# What does a helical binder need around a loop tryptophan on Neuralized-like protein 2?

What should a small protein place against a tryptophan in a surface loop, when charged and greasy residues crowd around it? That is the problem posed by this site on Neuralized-like protein 2, a protein of jawed vertebrates. No experiment stands behind what follows: the structures and the effects on binding alike are computed predictions.

Target sequence: MTDVLGQFMEFHQIHGANVRLDASGTIATRIESFANGLCFSKQPLKPGEIFLVEIEDKELGWCGHLRIGLTARDPRELDAVPEYSLPDLVNLGDSWVFAITRNHNKVTDEDAPSEQRAGGSPDGENGPERFFTSTHLFIENVRIPREKLVGRSRPGRFSHILDDLYKTNALPPTARRSRIGVVYVPREQGLADMHIVINGEDMGASAKRISTDRPLYAVVDVFATTKCVRIVQVEYGFSSLQTLCRKTIQKHIVHRMALDWLELPELLKHYCKYE

Starting binder, 94 residues: ESFVELMARFLKGEESDELLQEMIEALKDLDDDETKKSIEYILDNYGPSNKTLKALLGAAKILKKEGSPEAKKLKKKVDMMINEVADRIQEAQQ

The two are predicted to dock like this:
């Protein structure tokens, strides 16, 4: 059903040898070494659906990167989960995985001479591909509520300073409590572009012209100094009054047949049933 | 012989398990900063290459098979270098 956005995200039970999942399947911890931390989404992603993780724990090392991406390989069909997402998973083909490094800024510089990084005023400078406001991230025809996309400090005496640093993207992308996600956006029939989102900001098309003929699973590699990640559930907000009314009506209707005998115009009934 | 010099030999064609063992031994003497600088030097002066990655993956396999506490610590160093090389190779292809 096209109105089932924001599915509950979980990690797949098939994962790297050093991963331990919590009881809910939403927290992945690498229990030893720096490798064998590959994780997959339990279900394939829908177009425009973000798979978002927050870095919960780090350990000592000179550089720690999260690796994130997509695979067209069903985890159940892997002979063995590779120890390294880069290069091993990628070398199997049909996988697009990137380390979160300075590469993510390259596409932004090439695509737009200037960008909006905070809420507000669309001018002619923004172009149609990607930008954000205080409430939403826009990537082509995809619109993602921004509230959950930005990293947050834990409550504490420095939390306001850390929250400001996340909002201004002044911390390293893989800092503790940073939020990093992956989404794909259809561009042509059967083809999509993969976008990585860091703390509410689209990093551009990291992989282009990915076939969507097979289901695409999210890949998260809990690698090196990143020790623990947690899935953040994104709640897709209201886009219009019609959508708000539909959701409110649906929440209070026990059976869909009750919707048919309500005294509403037929066009609105159709919208509520099928949106 | 330094880790950088040993890698240079590997890159020139001396691809043996004996050389990989020498590289592993050279890593024992390096701290994190020295290890990072060594791999950055290799990448900056010889470029990111699949042969560098091959050497590091070979070293990782030797260390994983050994499995001692010291080998596990050394493998963490190698894993970090694999990350840097793989990322630089991917960057160069874009």
């Amino acid at each position: 059903m096209t109105d089932v956005l924001g599915q509950f995200m979980e990690f797949h039970q098939i994962h790297g040898a050093n991963v331990r999942l919590d009881a809910s399947g939403t927290i992945a911890t690498r229990i030893e070494s720096f490798a064998n931390g590959l994780c997959f989404s339990k279900q394939p992603l829908k177009p425009g659906e973000i798979f978002l993780v927050e870095i919960e724990d780090k350990e000592l090392g000179w550089c720690g990167h999260l690796r994130i991406g997509l695979t067209a390989r069903d985890p159940r069909e892997l002979d063995a989960v590779p120890e390294y997402s880069l290069p091993d998973l990628v070398n199997l083909g049909d996988s697009w995985v990137f380390a979160i490094t300075r590469n993510h800024n390259k596409v932004t510089d090439e695509d737009a001479p200037s960008e909006q990084r905070a809420g507000g005023s669309p001018d002619g400078e923004n172009g149609p591909e990607r930008f954000f406001t205080s409430t939403h991230l826009f990537i082509e025809n995809v619109r993602i509520p921004r509230e959950k996309l930005v990293g947050r400090s834990r409550p504490g005496r420095f939390s306001h300073i850390l929250d400001d640093l996340y909002k201004t993207n002044a911390l390293p992308p893989t800092a503790r409590r940073s939020r990093i996600g992956v989404v794909y956006v259809p561009r042509e029939q059967g083809l999509a572009d993969m976008h990585i989102v860091i703390n509410g900001e689209d990093m551009g098309a990291s992989a282009k012209r990915i076939s969507t003929d097979r289901p695409l699973y999210a890949v998260v590699d809990v690698f090196a100094t990143t020790k623990c990640v947690r899935i953040v559930q994104v709640e897709y907000g209201f886009s219009s009054l019609q959508t708000l009314c539909r959701k409110t009506i649906q929440k209070h209707i026990v059976h869909r047949m009750a919707l048919d005998w309500l005294e509403l115009p037929e066009l609105l009934k159709h919208y509520c049933k099928y949106e | 012989e330094s880790f950088v010099e040993l890698m240079a030999r590997f890159l020139k064609g001396e691809e043996s398990d004996e050389l990989l063992q020498e590289m592993i031994e050279a890593l024992k003497d390096l701290d994190d900063d020295e290890t990072k600088k060594s791999i950055e030097y290799i990448l900056d002066n010889y470029g990111p290459s699949n042969k560098t990655l091959k050497a590091l993956l070979g070293a990782a396999k030797i260390l994983k098979k050994e499995g001692s506490p010291e080998a596990k610590k050394l493998k963490k160093k190698v894993d970090m270098m694999i990350n840097e090389v793989a990322d630089r190779i991917q960057e160069a292809q874009q």

The tryptophan is the target's Trp62. Near it lie Phe34, Cys63 and Tyr84, the acidic Glu83, the basic Arg67, and a strand running from Val97 to Ala99. The binder meets them with its helices 3, 4 and 5. In the starting model, Asp32, Lys36, Met80 and Met81 of the binder rest against Trp62, Lys64 and Lys75 pair with Glu83, and Leu53 and Leu57 cover Pro87 and Tyr84.

Every replacement below is in the binder. Each design is compared with the parent sequence, the best one so far.

## 1. What if lysine 64 goes to isoleucine and glutamine 90 to tyrosine?

Lys64, on helix 4, forms a salt bridge with the target's Glu83. Gln90, on helix 5, uses its side chain to hydrogen-bond the backbone of Val97 and also lies against Phe98. The pair of replacements is predicted to diminish binding greatly, so the parent sequence stays. The model finds no dependable placement for the new side chains. A likely reason is lost polarity: isoleucine has no charge to offer Glu83, and tyrosine lacks glutamine's amide.

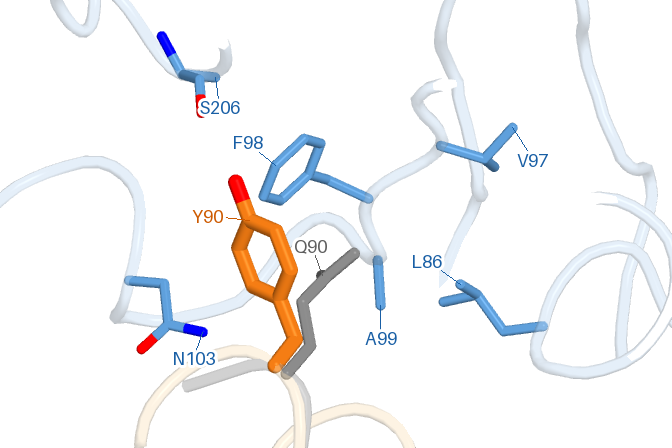
Close-up of glutamine 90 to tyrosine, laid onto the earlier pose, near the target's Leu86, Val97, Phe98, Ala99, Asn103 and Ser206; old side chain gray, new one orange, target residues blue. Here and below, any dashes link polar atoms that lie close in one sampled model; the text goes by what most predictions agree on, which may be fewer bonds.

## 2. Can lysine 75 become leucine while glutamate 91 becomes arginine?

Both sit on helix 5. Lys75 pairs with the target's Glu83 and hydrogen-bonds Tyr84, while Glu91 only grazes Asn103. This design falls far behind in the prediction and is set aside. No trustworthy docked arrangement emerges, so there are no new contacts to read. Leucine cannot replace lysine's positive charge beside Glu83, which may account for much of the drop, though the arginine could contribute.

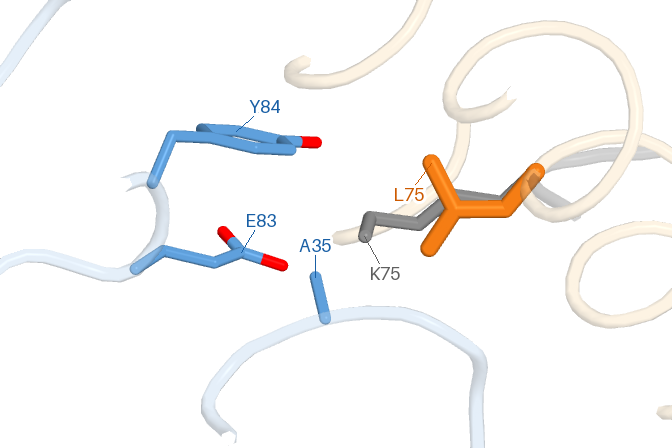
Close-up of lysine 75 to leucine, laid onto the earlier pose, with the target's Ala35, Glu83 and Tyr84.

## 3. What follows from aspartate 32 to glutamate, asparagine 50 to glutamine and lysine 54 to glutamine?

Asp32, on helix 3, lies against the target's Trp62. Asn50 and Lys54, on helix 4, have no lasting contact with the target. Together the three replacements are predicted to boost binding, and all are carried forward. Yet Glu32 touches Trp62 only lightly, and Met81 lets go of it. Elsewhere, the backbone of Asn83 gains a hydrogen bond to Arg67 and Gln94 settles on Phe98. These shifts may help, but the contacts do not show which replacement matters.

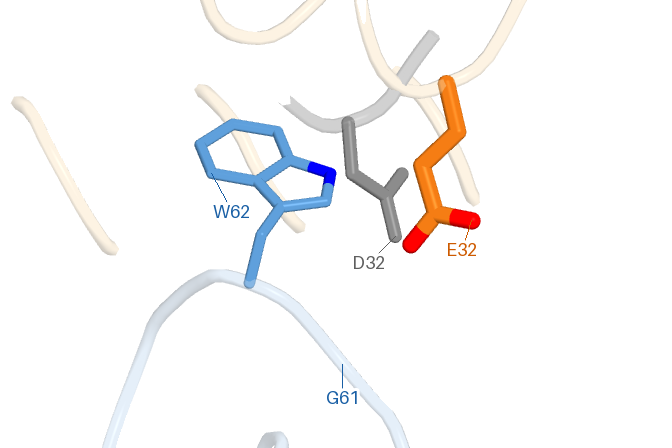
Close-up of aspartate 32 to glutamate with the target's Gly61 and Trp62.

## 4. How does the site take lysine 36 to leucine, glutamate 84 to valine and aspartate 87 to proline?

Lys36, on helix 3, and Glu84, on helix 5, both rest on the target's Trp62. Asp87, also on helix 5, forms a salt bridge with Arg67 and touches Ala99. With all three changed, the design is much less likely to bind, by the model, and the parent sequence is kept. The predicted complex is too uncertain to interpret. Three charged side chains vanish at once, including Arg67's partner, and proline tends to disrupt helices; their separate costs cannot be told apart.

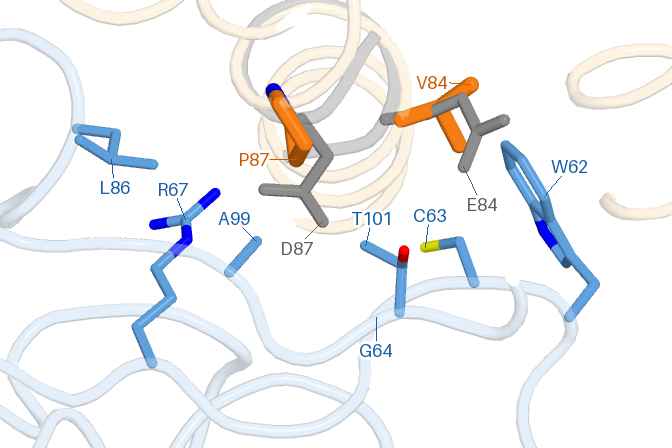
Close-up of aspartate 87 to proline and glutamate 84 to valine, laid onto the earlier pose, with the target's Trp62, Cys63, Gly64, Arg67, Leu86, Ala99 and Thr101.

## 5. Would leucine 53 to asparagine and aspartate 87 to alanine be tolerated?

Leu53, on helix 4, covers the target's Pro87. The binder's Asp87 holds its salt bridge with Arg67 and its contact with Ala99. The double replacement comes out far behind in the prediction, and neither change is kept. Again the model commits to no clear interface. Asparagine is a polar substitute against a greasy proline, and alanine leaves Arg67 without a charged partner; either loss, or both, could be responsible.

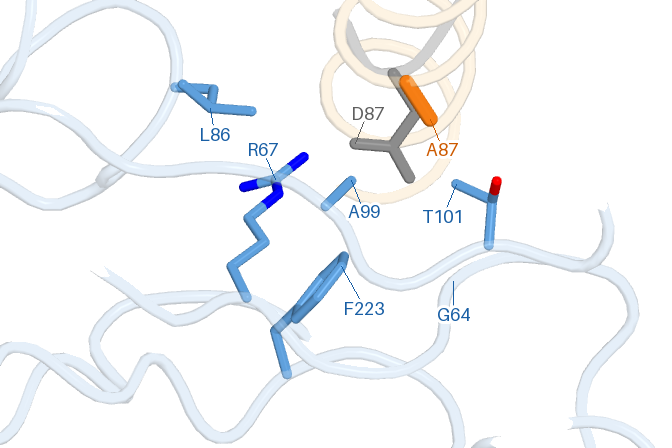
Close-up of aspartate 87 to alanine, laid onto the earlier pose, with the target's Gly64, Arg67, Leu86, Ala99, Thr101 and Phe223.

## 6. What do glutamate 32 to aspartate, lysine 75 to isoleucine and glutamate 84 to threonine do together?

The first restores the starting residue at a position that brushes the target's Trp62. Lys75 still pairs with Glu83 and hydrogen-bonds Tyr84, and Glu84 lies on Trp62. The combination is predicted to diminish binding severely, so the parent sequence stands. No reliable contacts replace the old ones. Isoleucine, like leucine before it, brings no charge to Glu83, a plausible part of the cause.

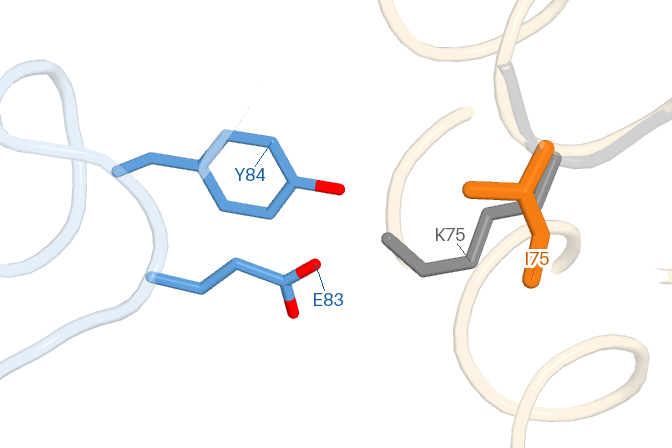
Close-up of lysine 75 to isoleucine, laid onto the earlier pose, with the target's Glu83 and Tyr84.

## 7. What changes with threonine 35 to isoleucine and isoleucine 82 to valine?

Thr35, on helix 3, has a faint contact with the target's Trp62, and Ile82, on helix 5, packs against Tyr84. This design comes out ahead in the prediction, and both replacements join the parent sequence. Ile35 still touches Trp62 faintly, and Val82 still packs against Tyr84. Around them, Lys64 settles on Glu83, Glu84 reaches Cys63, and Asp79 no longer sits close to the like-charged Glu83; Ile39 loses Trp62 and Gln94 loses Phe98. Valine is smaller but equally greasy, which probably explains why Tyr84 stays covered. The source of the gain is less clear.

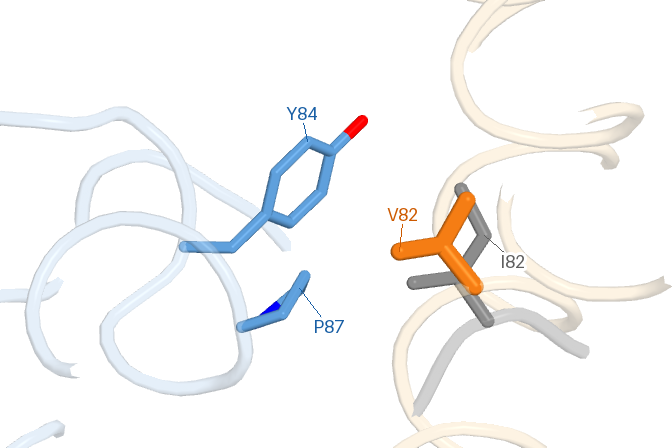
Close-up of isoleucine 82 to valine with the target's Tyr84 and Pro87.

## 8. Does the site accept glutamate 84 to tryptophan with glutamine 90 to valine?

Glu84 now lies against the target's Trp62 and Cys63. The side chain of Gln90 hydrogen-bonds the backbone of both Val97 and Ala99, and packs on Phe98. The pair is far less likely to bind, by the model, and is not adopted. The new side chains have no settled position. Valine cannot make glutamine's hydrogen bonds, and tryptophan is much larger than glutamate; the prediction does not separate the two effects.

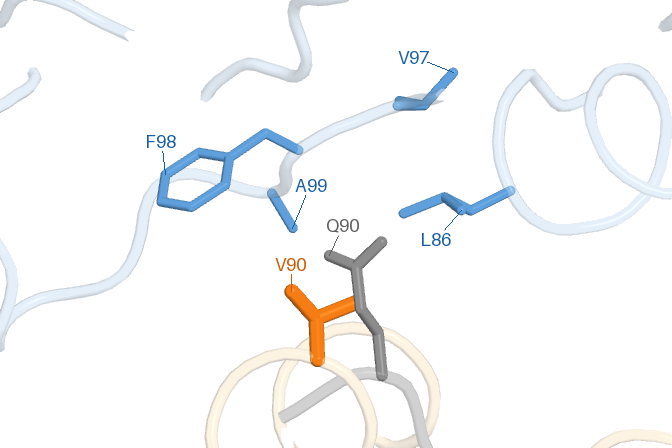
Close-up of glutamine 90 to valine with the target's Leu86, Val97, Phe98 and Ala99.

## 9. What of alanine 60 to leucine, aspartate 79 to lysine and glutamine 90 to phenylalanine?

Ala60, on helix 4, hardly meets the target's Tyr84. Asp79, on helix 5, hydrogen-bonds Ser33 and Tyr84 and packs among Phe34, Ala35 and Tyr84. Gln90 keeps its bonds to the strand. The triple replacement is predicted to diminish binding by a wide margin and goes no further. The model gives no firm new interface. Phenylalanine, like valine, lacks the amide that serves the strand, but the reversed charge at 79 may matter as well.

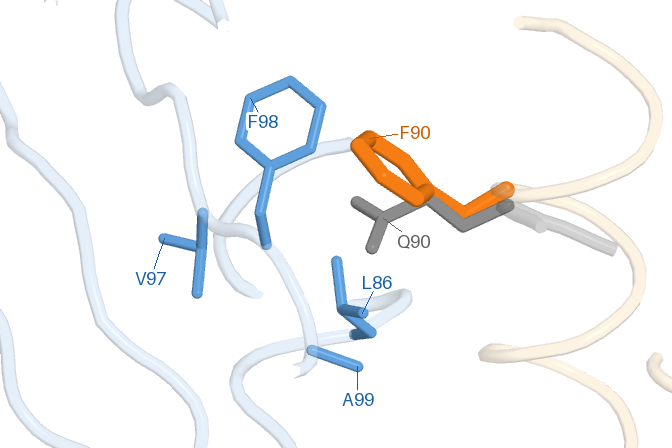
Close-up of glutamine 90 to phenylalanine, laid onto the earlier pose, with the target's Leu86, Val97, Phe98 and Ala99.

## 10. What happens with leucine 57 to glutamine and aspartate 87 to tyrosine?

Leu57, on helix 4, packs on the target's Tyr84 and Pro87; the binder's Asp87 bridges to Arg67 and touches Ala99. The design comes out far behind in the prediction, leaving the parent sequence in place. This time the contacts can be read. Gln57 only skims Pro87, Asp88 and Asn91, while Tyr87 packs on Ala99 and Thr101 without the salt bridge. Lys64 also loses Glu83, and Asp79 loses its bond to Ser33. Swapping grease for polarity at 57 and charge for an aromatic ring at 87 probably weakens both places.

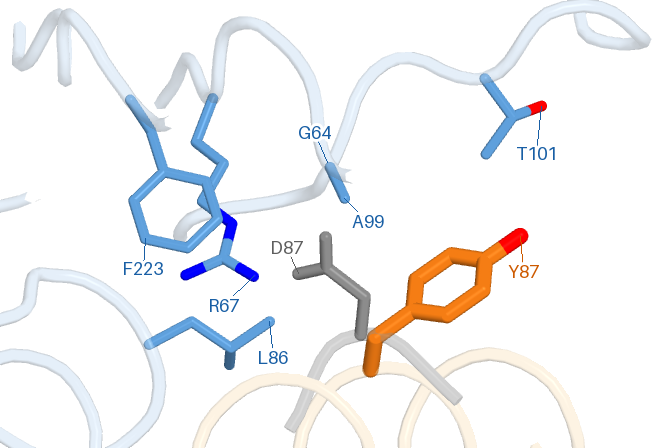
Close-up of aspartate 87 to tyrosine with the target's Gly64, Arg67, Leu86, Ala99, Thr101 and Phe223.

## 11. Can asparagine 83 to tryptophan and aspartate 87 to phenylalanine fill the same space?

Asn83, on helix 5, is richly connected: its side chain hydrogen-bonds the backbone of the target's Phe34 as well as Arg67, its own backbone also bonds Arg67, and it packs on Arg67 and Phe223. Asp87 supplies the nearby salt bridge. Together the aromatic replacements make binding much less likely, by the model, and both are dropped. No steady pose appears. Two polar partners of Arg67 give way to bulky rings, a probable but unseparated cause.

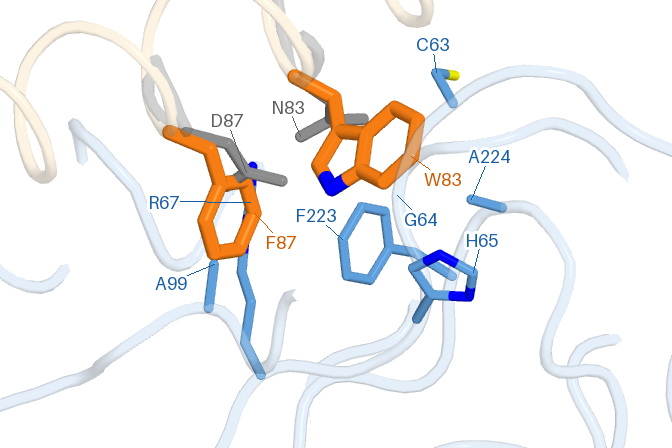
Close-up of asparagine 83 to tryptophan and aspartate 87 to phenylalanine, laid onto the earlier pose, with the target's Cys63, Gly64, His65, Arg67, Ala99, Phe223 and Ala224.

## 12. Is there room for glutamate 84 to histidine and alanine 86 to methionine?

Glu84 touches the target's Trp62 and Cys63, and Ala86, two residues along helix 5, packs on Leu86. The two replacements are predicted to diminish binding strongly, and the parent sequence remains. Where the new side chains would rest is unresolved. Methionine is much larger than alanine, so crowding is possible, but the loss of glutamate's charge is an equally open explanation.

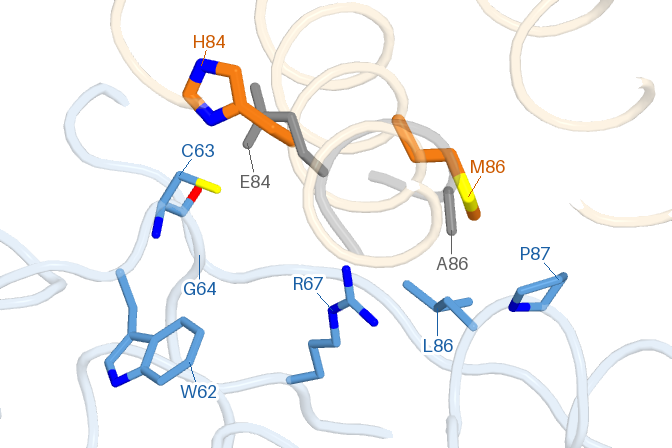
Close-up of glutamate 84 to histidine and alanine 86 to methionine with the target's Trp62, Cys63, Gly64, Arg67, Leu86 and Pro87.

## 13. How do lysine 64 to methionine and glutamate 84 to serine compare with the parent?

Lys64 packs on the target's Glu83 and forms a salt bridge with it; Glu84 lies on Trp62 and Cys63. The design lands far behind in the prediction and is not carried on. Its interface cannot be placed with assurance. Methionine has length but no charge, so the lost pairing with Glu83 is a reasonable suspect, alongside the much smaller serine.

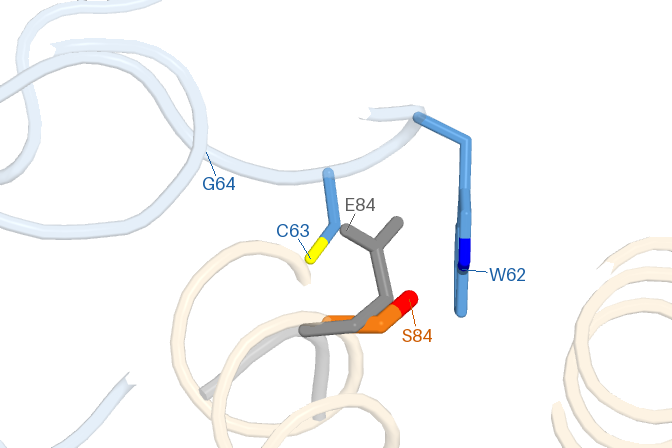
Close-up of glutamate 84 to serine, laid onto the earlier pose, with the target's Trp62, Cys63 and Gly64.

## 14. Does charge alone suffice when aspartate 79 goes to glutamate and lysine 75 to serine?

Asp79 hydrogen-bonds the target's Ser33 and Tyr84 and packs on Phe34, Ala35 and Tyr84. Lys75 pairs with Glu83. This combination is much less likely to bind, by the model, and the parent sequence is retained. No dependable contacts form. Glutamate keeps the charge but is longer, while serine gives up lysine's charge; the second change fits the earlier losses at 75, though the first cannot be cleared.

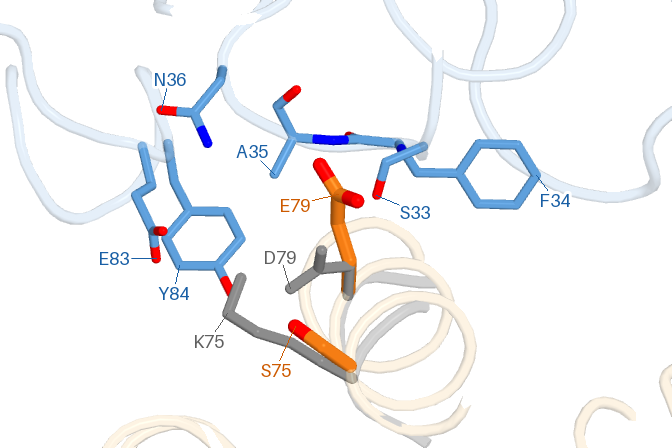
Close-up of aspartate 79 to glutamate and lysine 75 to serine, laid onto the earlier pose, with the target's Ser33, Phe34, Ala35, Asn36, Glu83 and Tyr84.

## 15. What do lysine 36 to arginine and lysine 77 to tyrosine bring to Trp62?

Lys36 packs on the target's Trp62, whereas Lys77, on helix 5, has no lasting contact. The pair is predicted to boost binding, and both replacements are carried forward. Arg36 now covers Gly61 as well as Trp62, and Tyr77 packs on Trp62 too. There are costs: Glu84 leaves Trp62, Lys64 packs less on Glu83, and Asp79 again sits near that like charge. Larger and aromatic surfaces against the tryptophan probably outweigh them.

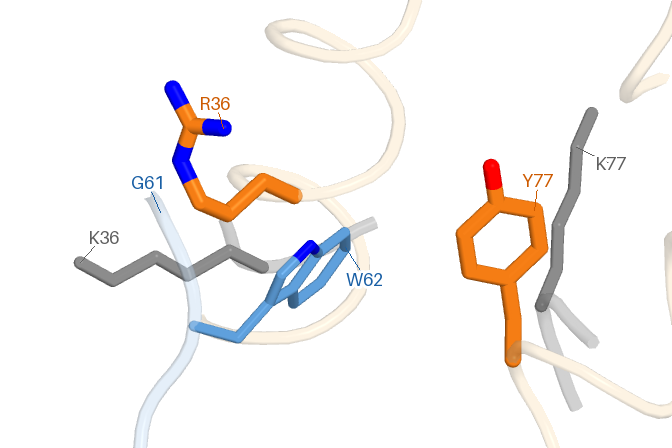
Close-up of lysine 36 to arginine and lysine 77 to tyrosine, with the old binder laid onto the new pose, beside the target's Gly61 and Trp62.

## 16. What if valine 4 goes to alanine and arginine 36 returns to lysine?

Val4, on helix 1, has no lasting contact with the target; Arg36 packs on Gly61 and Trp62. The design is predicted to diminish binding greatly, and arginine stays. The model offers no settled interface. Lysine keeps the positive charge but is smaller, which may cost some contact. That hardly explains so large a drop, and the part played by alanine 4 is unknown.

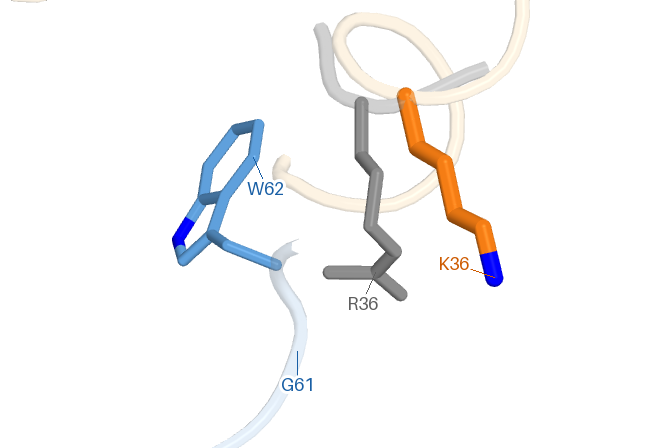
Close-up of arginine 36 to lysine, laid onto the earlier pose, with the target's Gly61 and Trp62.

## 17. And arginine 36 to lysine with leucine 20 to alanine and alanine 59 to leucine?

Arg36 again covers the target's Gly61 and Trp62, while Leu20, on helix 2, and Ala59, on helix 4, have no lasting contact. The design comes out behind in the prediction, plainly though not drastically, so the parent sequence holds. Lys36 keeps Trp62 but misses Gly61, and Glu32 loses Trp62. The smaller reach of lysine fits this result, although the other two replacements may share in it.

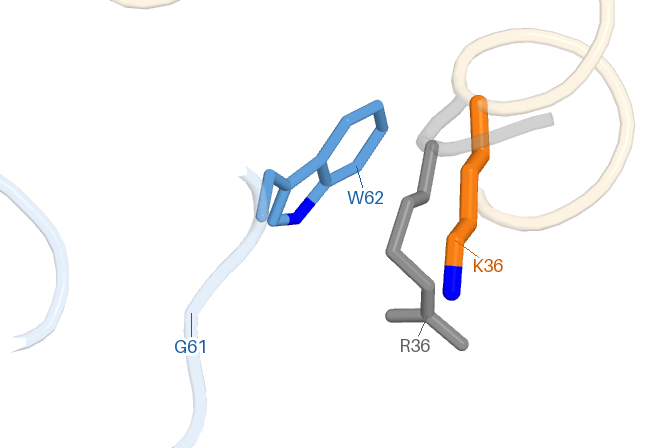
Close-up of arginine 36 to lysine with the target's Gly61 and Trp62.

## Which sequence leads, and what does this target want?

The best design is the one that gained arginine 36 and tyrosine 77. It also carries glutamate 32, isoleucine 35, glutamine 50, glutamine 54 and valine 82, and the model rates it far more likely to bind than the starting binder.

Final binder: ESFVELMARFLKGEESDELLQEMIEALKDLDEDEIRKSIEYILDNYGPSQKTLQALLGAAKILKKEGSPEAKKLKKYVDMMVNEVADRIQEAQQ

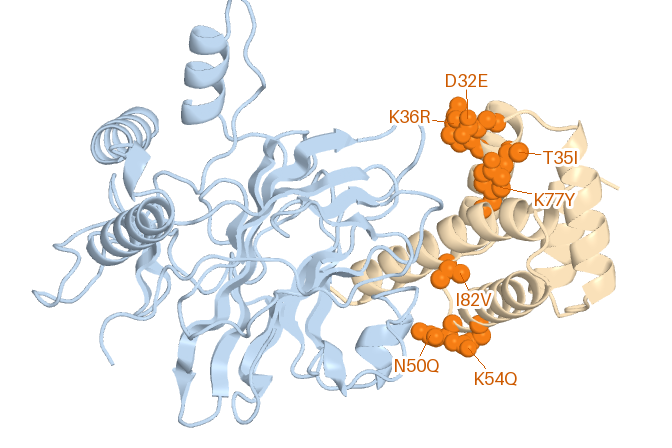
The whole final complex, with the target pale blue, the binder pale orange, and the side chains that differ from the start as orange spheres.

Around Trp62, the predictions favor broad contact: arginine at 36, tyrosine at 77 and methionine at 80, the last never varied. Both designs that return 36 to lysine fall behind, each with other changes present.

Beside the target's Glu83, they favor lysine at 64 and 75; every uncharged substitute tried there accompanies a large loss. Facing Arg67, they favor aspartate at 87 and asparagine at 83. Proline, alanine, tyrosine and phenylalanine all fare badly at 87, always alongside another change.

Along the strand, glutamine at 90 suits the exposed backbone, and tyrosine, valine and phenylalanine do not replace it. Over Tyr84 and Pro87, greasy side chains are preferred: leucine at 53 and 57, and valine at 82. Aspartate at 79 and alanine at 86 are also best left alone, on thinner evidence.

Glutamate at 84 is the puzzle. Valine, threonine, tryptophan, histidine and serine all come with large predicted losses, yet its contacts do not say why. The safest reading is to keep it, to avoid trading charged or amide side chains for greasy ones where they have polar partners, and to test replacements singly, since nearly every lesson here comes from changes made together.